The target is an AraC family transcriptional regulator from the Terrabacteria group.

Target sequence: MPNLAIDDVDSHPWDVLSVGTQYPPDTVLPYHRHRRAQLLYGSTGVMLVETQDGSWTVPTHQAVLIPAEVDHLVRFLDVTTWSLYIEPASVPWWPETCTVITVTPLLRELLKTADSFEIAEDMTAYQHHVFALILLELQRASAVPFEVPLPRETRLRQVCIDYLDGPELGLSNRDWAGQLQMSERSLDRVFRAQTGMSPAAWRTRARMLVGLRLLRSETITQVSERLGYSSPAAFSTAFSREIGRAPSSFQ

Starting nanobody binder, numbered sequentially along its chain: QVQLVESGGGLVQPGGSLRLSCAASGFTFDKSPMNWVRQPPGKGLEWVSGIMSDGGGSVYADSVEGRFTIIRDNDKKMVYLQMTSLKTEDTAVYYCAKDAEYDGRSPGSKLGHEGQGTQVTVSS

This is the structural model for those sequences.
């Protein structure tokens, strides 16, 4: 099926629509929004989702729940994706902000099955029950903390996005304060007010999210070196603290 | 119905600057991300830049990053593309778009209602 826009099918009476899309590596899906809530799942690779509120890293075996009517951008790092677009009234429990969840083996097989469901006039009983079970599994899914908040102020936001794209090793509060033409004290105050984190703590977490995406294609030793850690052990300790699981869990 | 009217194109020498404008009507502008796309001669549409509904974030294609700036004015329902350091490769018809479903890498990209576009020609 050619690249199908949700706006072309949004009015269809099914409460769940399955839309599969295949993107070339490193494709960026620009900022957009839609009426339906979205489940976005990649069978391979990593997806990066950005909204006004933050950035989410979605590795293999995870999916992201995207709220209805929220601007979002997606970067695809060598990914075949599937989406479900869901009537908001059918999922009143849907989170108000993007949430990364772990995809259990059952949910994975249900999603693969639903990927073959073509939009038609009538939903079969089989399709209905598969979609119903998917929604129950999503409601029960465990969230994972693969995210960082982003500031709303444009200049603060841009230095954060730049860091996530390529962390400059050794970058300090003094460097950011200079770039933003602020004192370090003002930077810390404003950054905490907008993100709930100190700039230094934010950069540490951002590096771990970068590490999460790199672990798909690089060894723990290689990622440790790229992120400027003195040893793989030091990297592993920091990673486990921030992500909640050891780096080996993502290889 | 959605209406987008582009203007500000023209003939410019390499290294020059232009500012494109897009007047929008027929939809809730301040709840819609906006984009610029372009169509070089004899080629398909190519995504250029996008901006969040509130102007809080913008994103650029690699080929224009650092040279182009997307700006919006929600009070006036306008989107702008400030272009600097123009290259002959930037020659294209430029369109603003409410929905840029694809970044220009996929065949048959579908865009919402588009205006006539504005021609930018970069020639020595």
């Amino acid at each position: 099926m050619p690249n199908l826009a949700i706006d072309d099918v949004d009015s269809h009476p099914w409460d769940v629509l399955s839309v599969g899309t295949q993107y070339p590596p490193d494709t960026v899906l620009p900022y957009h929004r839609h009426r339906r809530a979205q489940l976005l799942y990649g069978s391979t690779g990593v997806m990066l989702v950005e909204t006004q509120d933050g950035s989410w890293t979605v590795p293999t075996h995870q999916a992201v729940l995207i709220p209805a009517e929220v601007d979002h951008l997606v970067r695809f790092l060598d990914v075949t994706t599937w989406s479900l677009y869901i009537e908001p009234a059918s999922v009143p429990w849907w989170p108000e902000t993007c949430t990364v969840i772990t995809v259990t083996p059952l949910l994975r097989e249900l999603l693969k099955t639903a990927d073959s469901f073509e939009i038609a006039e009538d939903m079969t009983a089989y399709q209905h029950h598969v979609f119903a079970l998917i929604l129950l599994e999503l409601q029960r899914a465990s969230a994972v903390p693969f995210e960082v908040p982003l500031p709303r102020e444009t200049r603060l936001r841009q230095v954060c996005i730049d860091y996530l794209d390529g962390p400059e090793l050794g970058l300090s509060n003094r460097d950011w304060a200079g770039q933003l033409q602020m004192s370090e004290r003002s930077l810390d105050r404003v950054f905490r007010a907008q993100t709930g984190m100190s700039p230094a703590a934010w950069r540490t977490r951002a590096r771990m999210l970068v590490g999460l995406r790199l672990l798909r294609s690089e060894t723990i030793t290689q990622v440790s070196e790229r992120l400027g850690y003195s040893s793989p052990a030091a990297f592993s300790t920091a990673f486990s603290r921030e992500i909640g699981r050891a780096p080996s869990s993502f290889q | 119905q959605v209406q987008l009217v582009e203007s500000g194109g023209g003939l410019v020498q390499p290294g020059g600057s232009l500012r494109l404008s897009c007047a929008a009507s027929g939809f809730t502008f301040d709840k819609s991300p906006m984009n610029w796309v372009r169509q070089p001669p004899g080629k398909g549409l190519e995504w250029v830049s996008g901006i969040m509904s509130d102007g809080g974030g913008s994103v650029y294609a690699d080929s224009v990053e650092g040279r182009f700036t997307i700006i919006r004015d929600n009070d006036k329902k306008m989107v702008y593309l400030q272009m600097t350091s123009l290259k002959t490769e930037d020659t294209a018809v430029y369109y603003c778009a409410k929905d840029a479903e694809y970044d220009g890498r996929s065949p048959g990209s579908k865009l919402g209602h588009e205006g006539q576009g504005t021609q930018v020609t970069v020639s020595s």

All structures and binding outcomes described here are computed predictions rather than measurements.

The first variant, G104S/S109Y, is predicted to boost binding greatly over the starting design. Both swaps lie in the binder's CDR3 loop, where neither original residue makes lasting contact with the target. The new Y109 rests against target V28 and P30 and hydrogen-bonds to the V28 backbone, while S104 only grazes target N3, T21 and Q22. The binder also shifts, so that its N35 meets target P30 and hydrogen-bonds to the backbone of target Y31, and its W47 reaches target V28. Tyrosine plausibly suits this patch by offering a ring to nonpolar side chains and a hydroxyl to exposed backbone, although the two swaps are not tested separately. This variant becomes the running best.

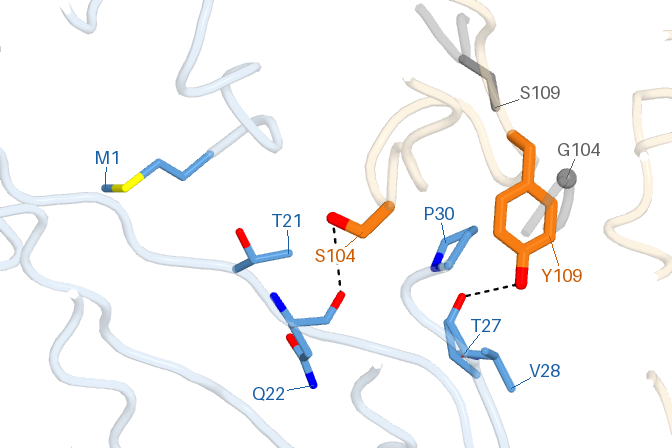
G104S/S109Y is shown near target T21, Q22, V28 and P30, with old side chains in gray, new ones in orange and target residues in blue. Each close-up shows one of several predicted models, with close polar atoms joined by dashes; the description keeps to bonds found in a majority of the models.

With A100V, also in CDR3, the modelled interaction gets stronger. Alanine only brushes target P30, whereas valine sits firmly against it, and binder N35 gives up its own contact with that proline. The added methyl groups probably fill space beside the nonpolar ring. V100 is carried forward.

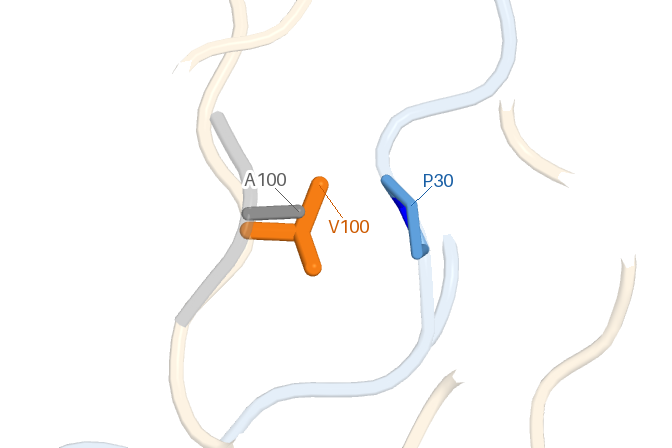
A100V is shown beside target P30.

M52F/V100T is predicted to diminish binding sharply. In CDR2, F52 keeps the methionine's contacts with target Y31, T51, Q52 and D71 and extends to R157, while T100 still lies against target P30. The contacts alone do not explain the loss. A rigid phenyl ring may fit poorly where a flexible chain was, or threonine's hydroxyl may be costly to bury against proline. Neither swap is kept.

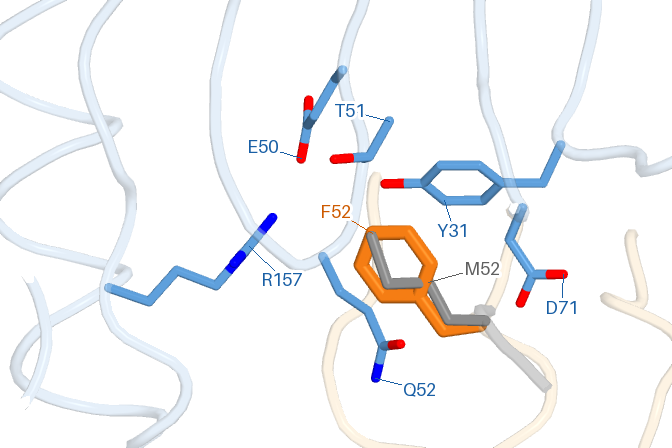
M52F is shown among target Y31, T51, Q52, D71 and R157.

The CDR2 pair D54S/G55L makes the modelled interaction weaker. S54 preserves the aspartate's hydrogen bond to target Q52, and L55 adds a backbone hydrogen bond to the same residue, where glycine had no stable contact. Since no contact is lost, the cause may lie in the loop itself, as glycine allows backbone turns that leucine resists. The running best is unchanged.

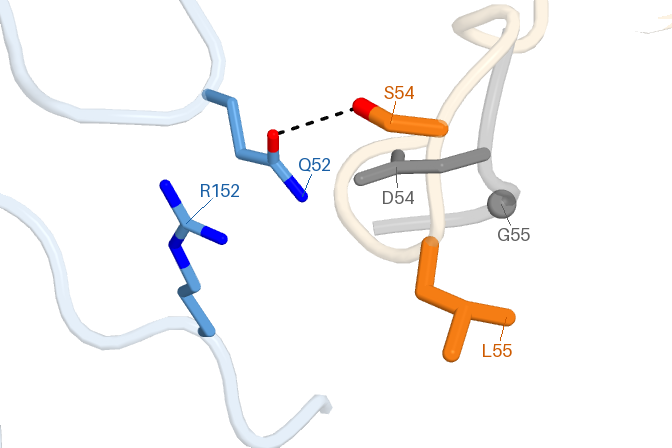
D54S/G55L is shown with target Q52 and R152.

S104G/Y109S restores two starting residues while retaining V100, and predicted binding falls steeply. S109 makes neither the tyrosine's hydrogen bond to the target V28 backbone nor its contact with P30, and G104 leaves target Q22 for a faint touch on N3. The binder also loses the N35 hydrogen bond to target Y31, the W47 contact with target V28 and the V100 contact with target P30. New contacts from binder Y102 and P107 do not compensate. This suggests that S104 and Y109, taken together, help seat the surrounding residues, and both stay.

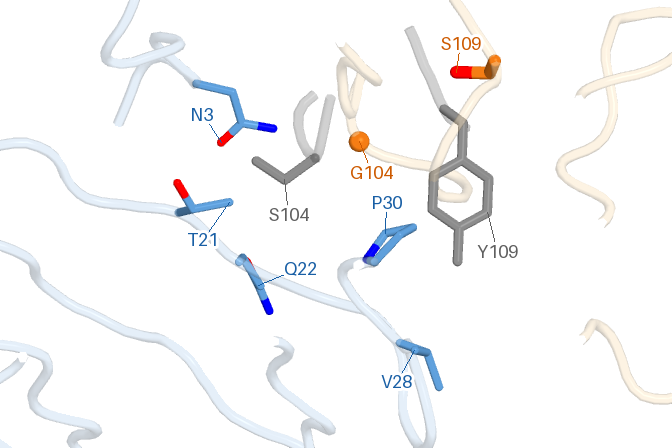
S104G/Y109S is shown near target N3, Q22, V28 and P30.

Enlarging two CDR3 side chains with V100I/Y102W leaves predicted binding about the same. I100 meets target P30 as valine does, and W102 covers the same target residues as tyrosine: Y23, P24 and T27. Both sites appear to accept a larger residue of similar character without profiting from it. The running best keeps V100 and Y102.

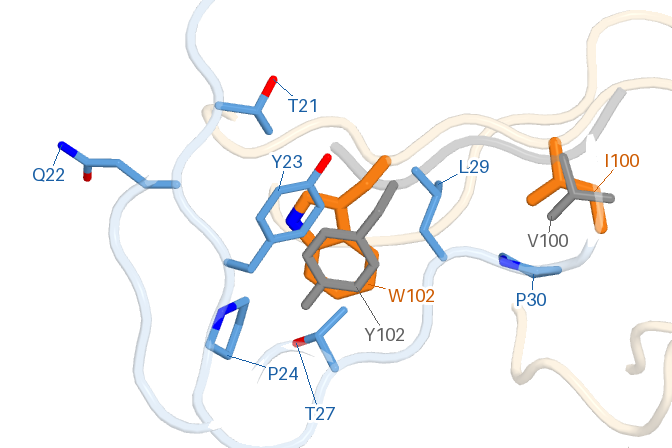
V100I/Y102W is shown against target Y23, P24, T27 and P30.

K110R has little effect on the modelled interaction. This CDR3 lysine is only in glancing contact with target D8, and arginine finds no consistent partner. The position seems peripheral in the running best, and the swap is not adopted.

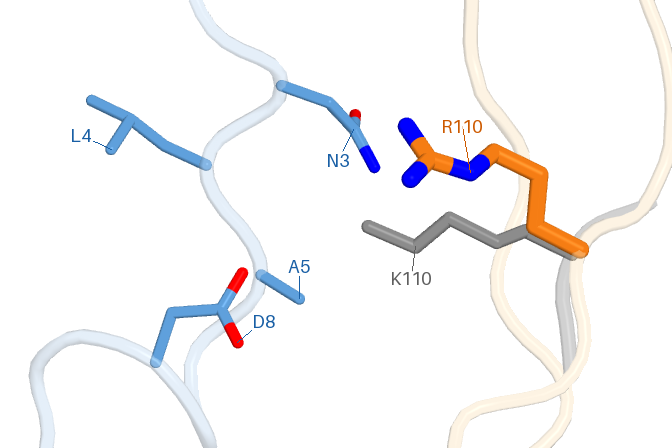
K110R is shown near target N3, L4, A5 and D8.

The charge reversal D99K, at the start of CDR3, is predicted neither to boost nor to diminish binding appreciably. Binder D99 sits near the like-charged target D7, whereas lysine lies against D7 and forms a salt bridge with it. Replacing repulsion with attraction looks favorable, but the cost of removing water from the charges and ordering a long side chain may cancel the gain. D99 remains.

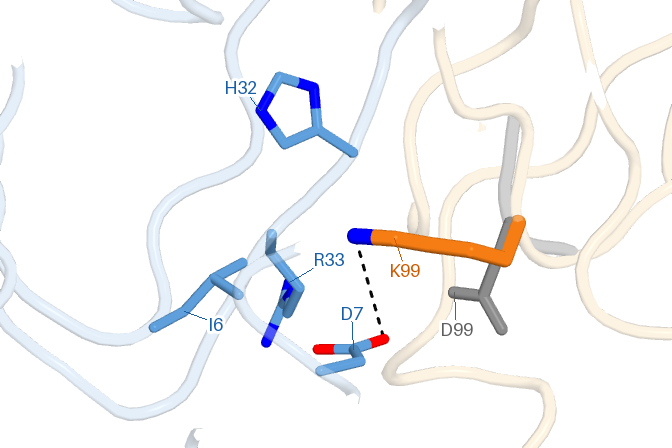
D99K is shown with target I6, D7, H32 and R33.

Under K31Q/G50V, the modelled interaction gets much weaker. In the running best, K31 in CDR1 makes a backbone hydrogen bond to target R33, and G50, at the base of CDR2, lightly touches target Y31. The variant docks differently, with Q31 skimming target Q181 and V50 skimming target S186 and V190. One possibility is that the original arrangement has no room for valine at position 50, but the effect cannot be separated from that of K31Q. Both swaps are dropped.

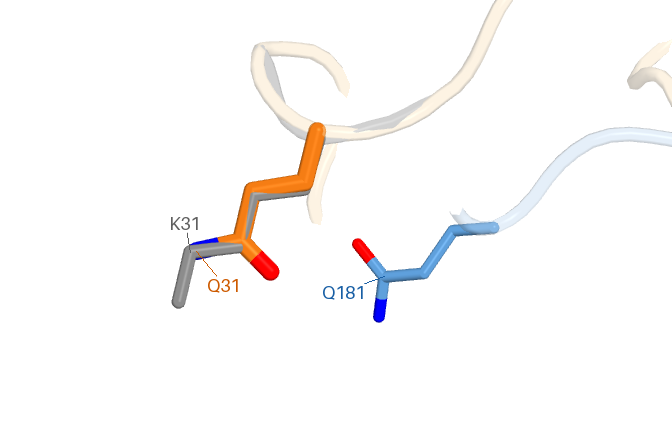
K31Q is shown near target Q181, with the previous binder superimposed on the variant's placement.

M52I/K110R holds predicted binding roughly level. I52 keeps the contacts with target Y31, Q52 and D71 but not T51, and binder W47 gains one with target L73. Here R110 does form a salt bridge with target D8, again a charge pair without an evident benefit. Because K110R alone is also neutral, isoleucine appears to be an adequate substitute for methionine. The running best stands.

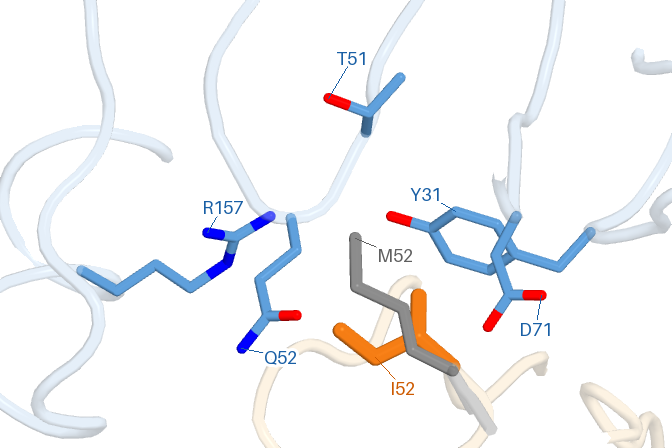
M52I is shown among target Y31, T51, Q52, D71 and R157.

In CDR3, Y102H/S104P is predicted to diminish binding. H102 still lies along target Y23, P24 and T27, while P104 contacts target N3 and T21 instead of Q22. The smaller, more polar histidine ring may cover its patch less well than tyrosine or tryptophan, or proline may constrain the loop unfavorably. The variant is set aside.

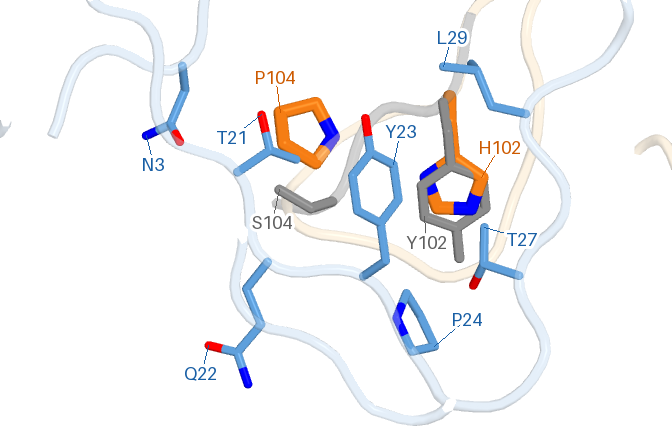
Y102H/S104P is shown with target N3, T21, Q22, Y23, P24 and T27.

The triple swap M52F/E101Y/Y109S weakens the modelled interaction greatly. F52 again adds target R157 to the methionine's contacts. Y101 escapes the glutamate's proximity to the negative target D7, but gives up contact with A5 and only grazes N3. S109 loses the tyrosine's hold on target V28 and P30, and binder V59 separates from target L73. M52F and Y109S each appear in an earlier variant with a large predicted loss, so both are suspect, though neither is isolated. None of the three is kept.

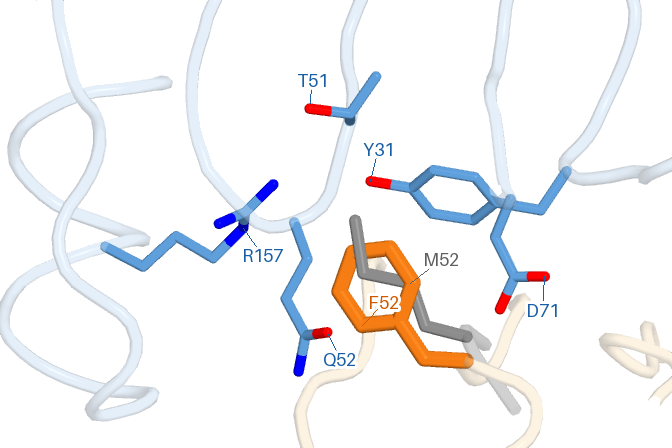
M52F is shown beside target Y31, T51, Q52, D71 and R157.

M52I/D54N/G57T, entirely within CDR2, is predicted to boost binding. I52 sits against target Y31, Q52 and D71, and N54 keeps the hydrogen bond to target Q52 without carrying a charge. T57 settles against target R157, which glycine only brushed, and binder E65 is no longer close to the like-charged target D162. Since M52I looked neutral earlier, the gain may come from the threonine's added surface, from removing a negative charge on a loop that faces target D71, or from the combination. All three swaps enter the running best.

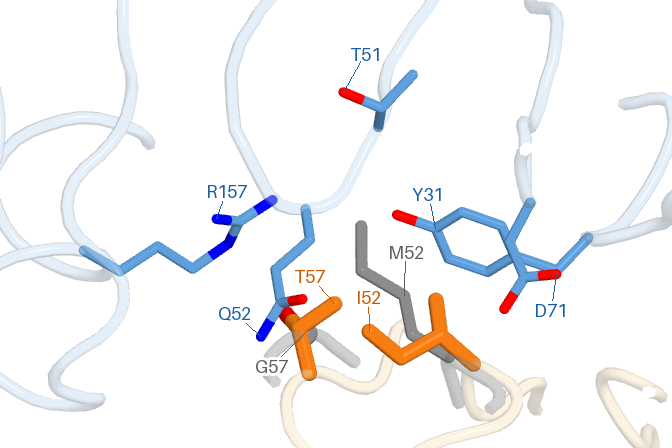
M52I and G57T are shown with target Y31, Q52, D71 and R157.

With P33A/R105D/Y109G, predicted binding drops drastically. In the running best, P33 in CDR1 nestles among target Y31, H32, R33 and D71, Y109 engages target V28 and P30, and R105 has only fleeting contact with target P2 and N3. The variant cannot be placed on the target reliably, so its contacts are unknown. Trimming two well-seated rings at once is a likely cause, although the charge reversal may contribute. The swaps are discarded.

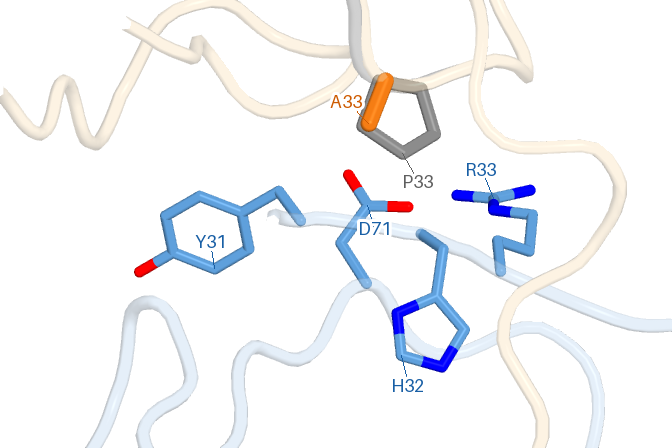
P33A is shown near target Y31, H32, R33 and D71, with the variant superimposed on the earlier design's placement.

D99R leaves the modelled interaction essentially unchanged. Arginine removes the like-charge pairing with target D7, lies against that residue and forms a salt bridge with target D8. Binder Y102 also gains a backbone hydrogen bond to target N3, and binder Y109 gains side-chain contact with target V28. These additions do not explain the flat result, which echoes that of lysine at this position. The swap is not adopted.

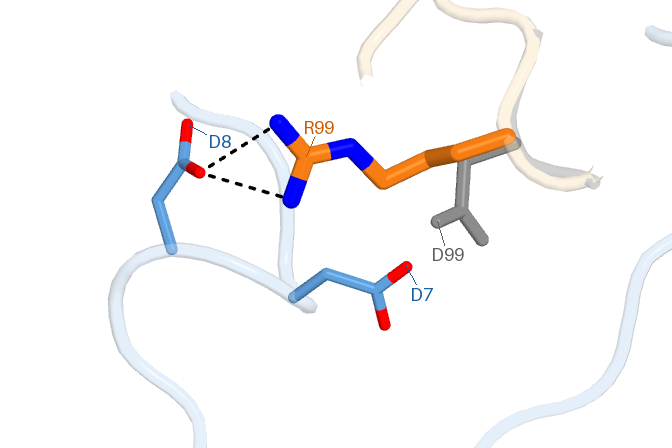
D99R is shown near target D7 and D8.

The best design overall carries M52I/D54N/G57T/A100V/G104S/S109Y. It is predicted to bind far more strongly than the starting design, and its interface is modelled with confidence.

Final sequence: QVQLVESGGGLVQPGGSLRLSCAASGFTFDKSPMNWVRQPPGKGLEWVSGIISNGGTSVYADSVEGRFTIIRDNDKKMVYLQMTSLKTEDTAVYYCAKDVEYDSRSPGYKLGHEGQGTQVTVSS

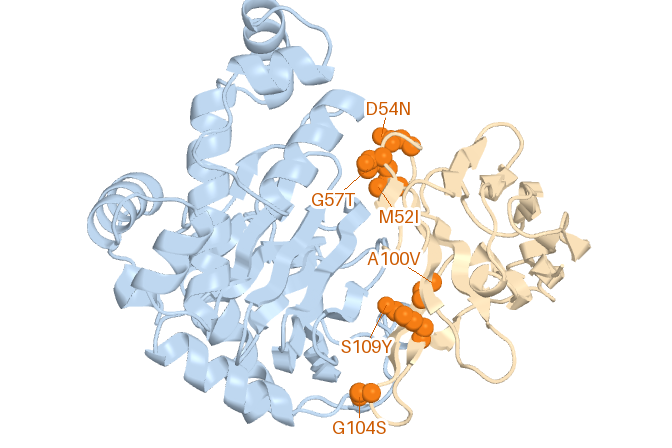
The whole final complex is shown with the target in pale blue, the binder in pale orange and the side chains that differ from the start as orange spheres.

The predictions favor a binder that covers the target stretch from V28 to R33 with close nonpolar contacts and hydrogen bonds involving the backbone. Around target P30, this means tyrosine at binder position 109, introduced together with S104, and valine or isoleucine at 100. The unvaried binder residues W47 and N35 complete that patch, while binder P33 fits against target Y31 to R33. A large aromatic residue at binder position 102, tyrosine or tryptophan, suits target Y23, P24 and T27. In CDR2, the favored set is an aliphatic residue at 52, with N54 hydrogen-bonding to target Q52, T57 against target R157 and the unvaried S53 bonding to target D71.

The predictions disfavor variants that shrink binder Y109 or place phenylalanine at 52, as well as the pairs K31Q/G50V, D54S/G55L and Y102H/S104P, although all of this evidence comes from combined swaps. Salt bridges from binder positions 99 or 110 to target D7 or D8 bring no clear predicted gain, so a snug fit appears to matter more at this site than added charge pairs.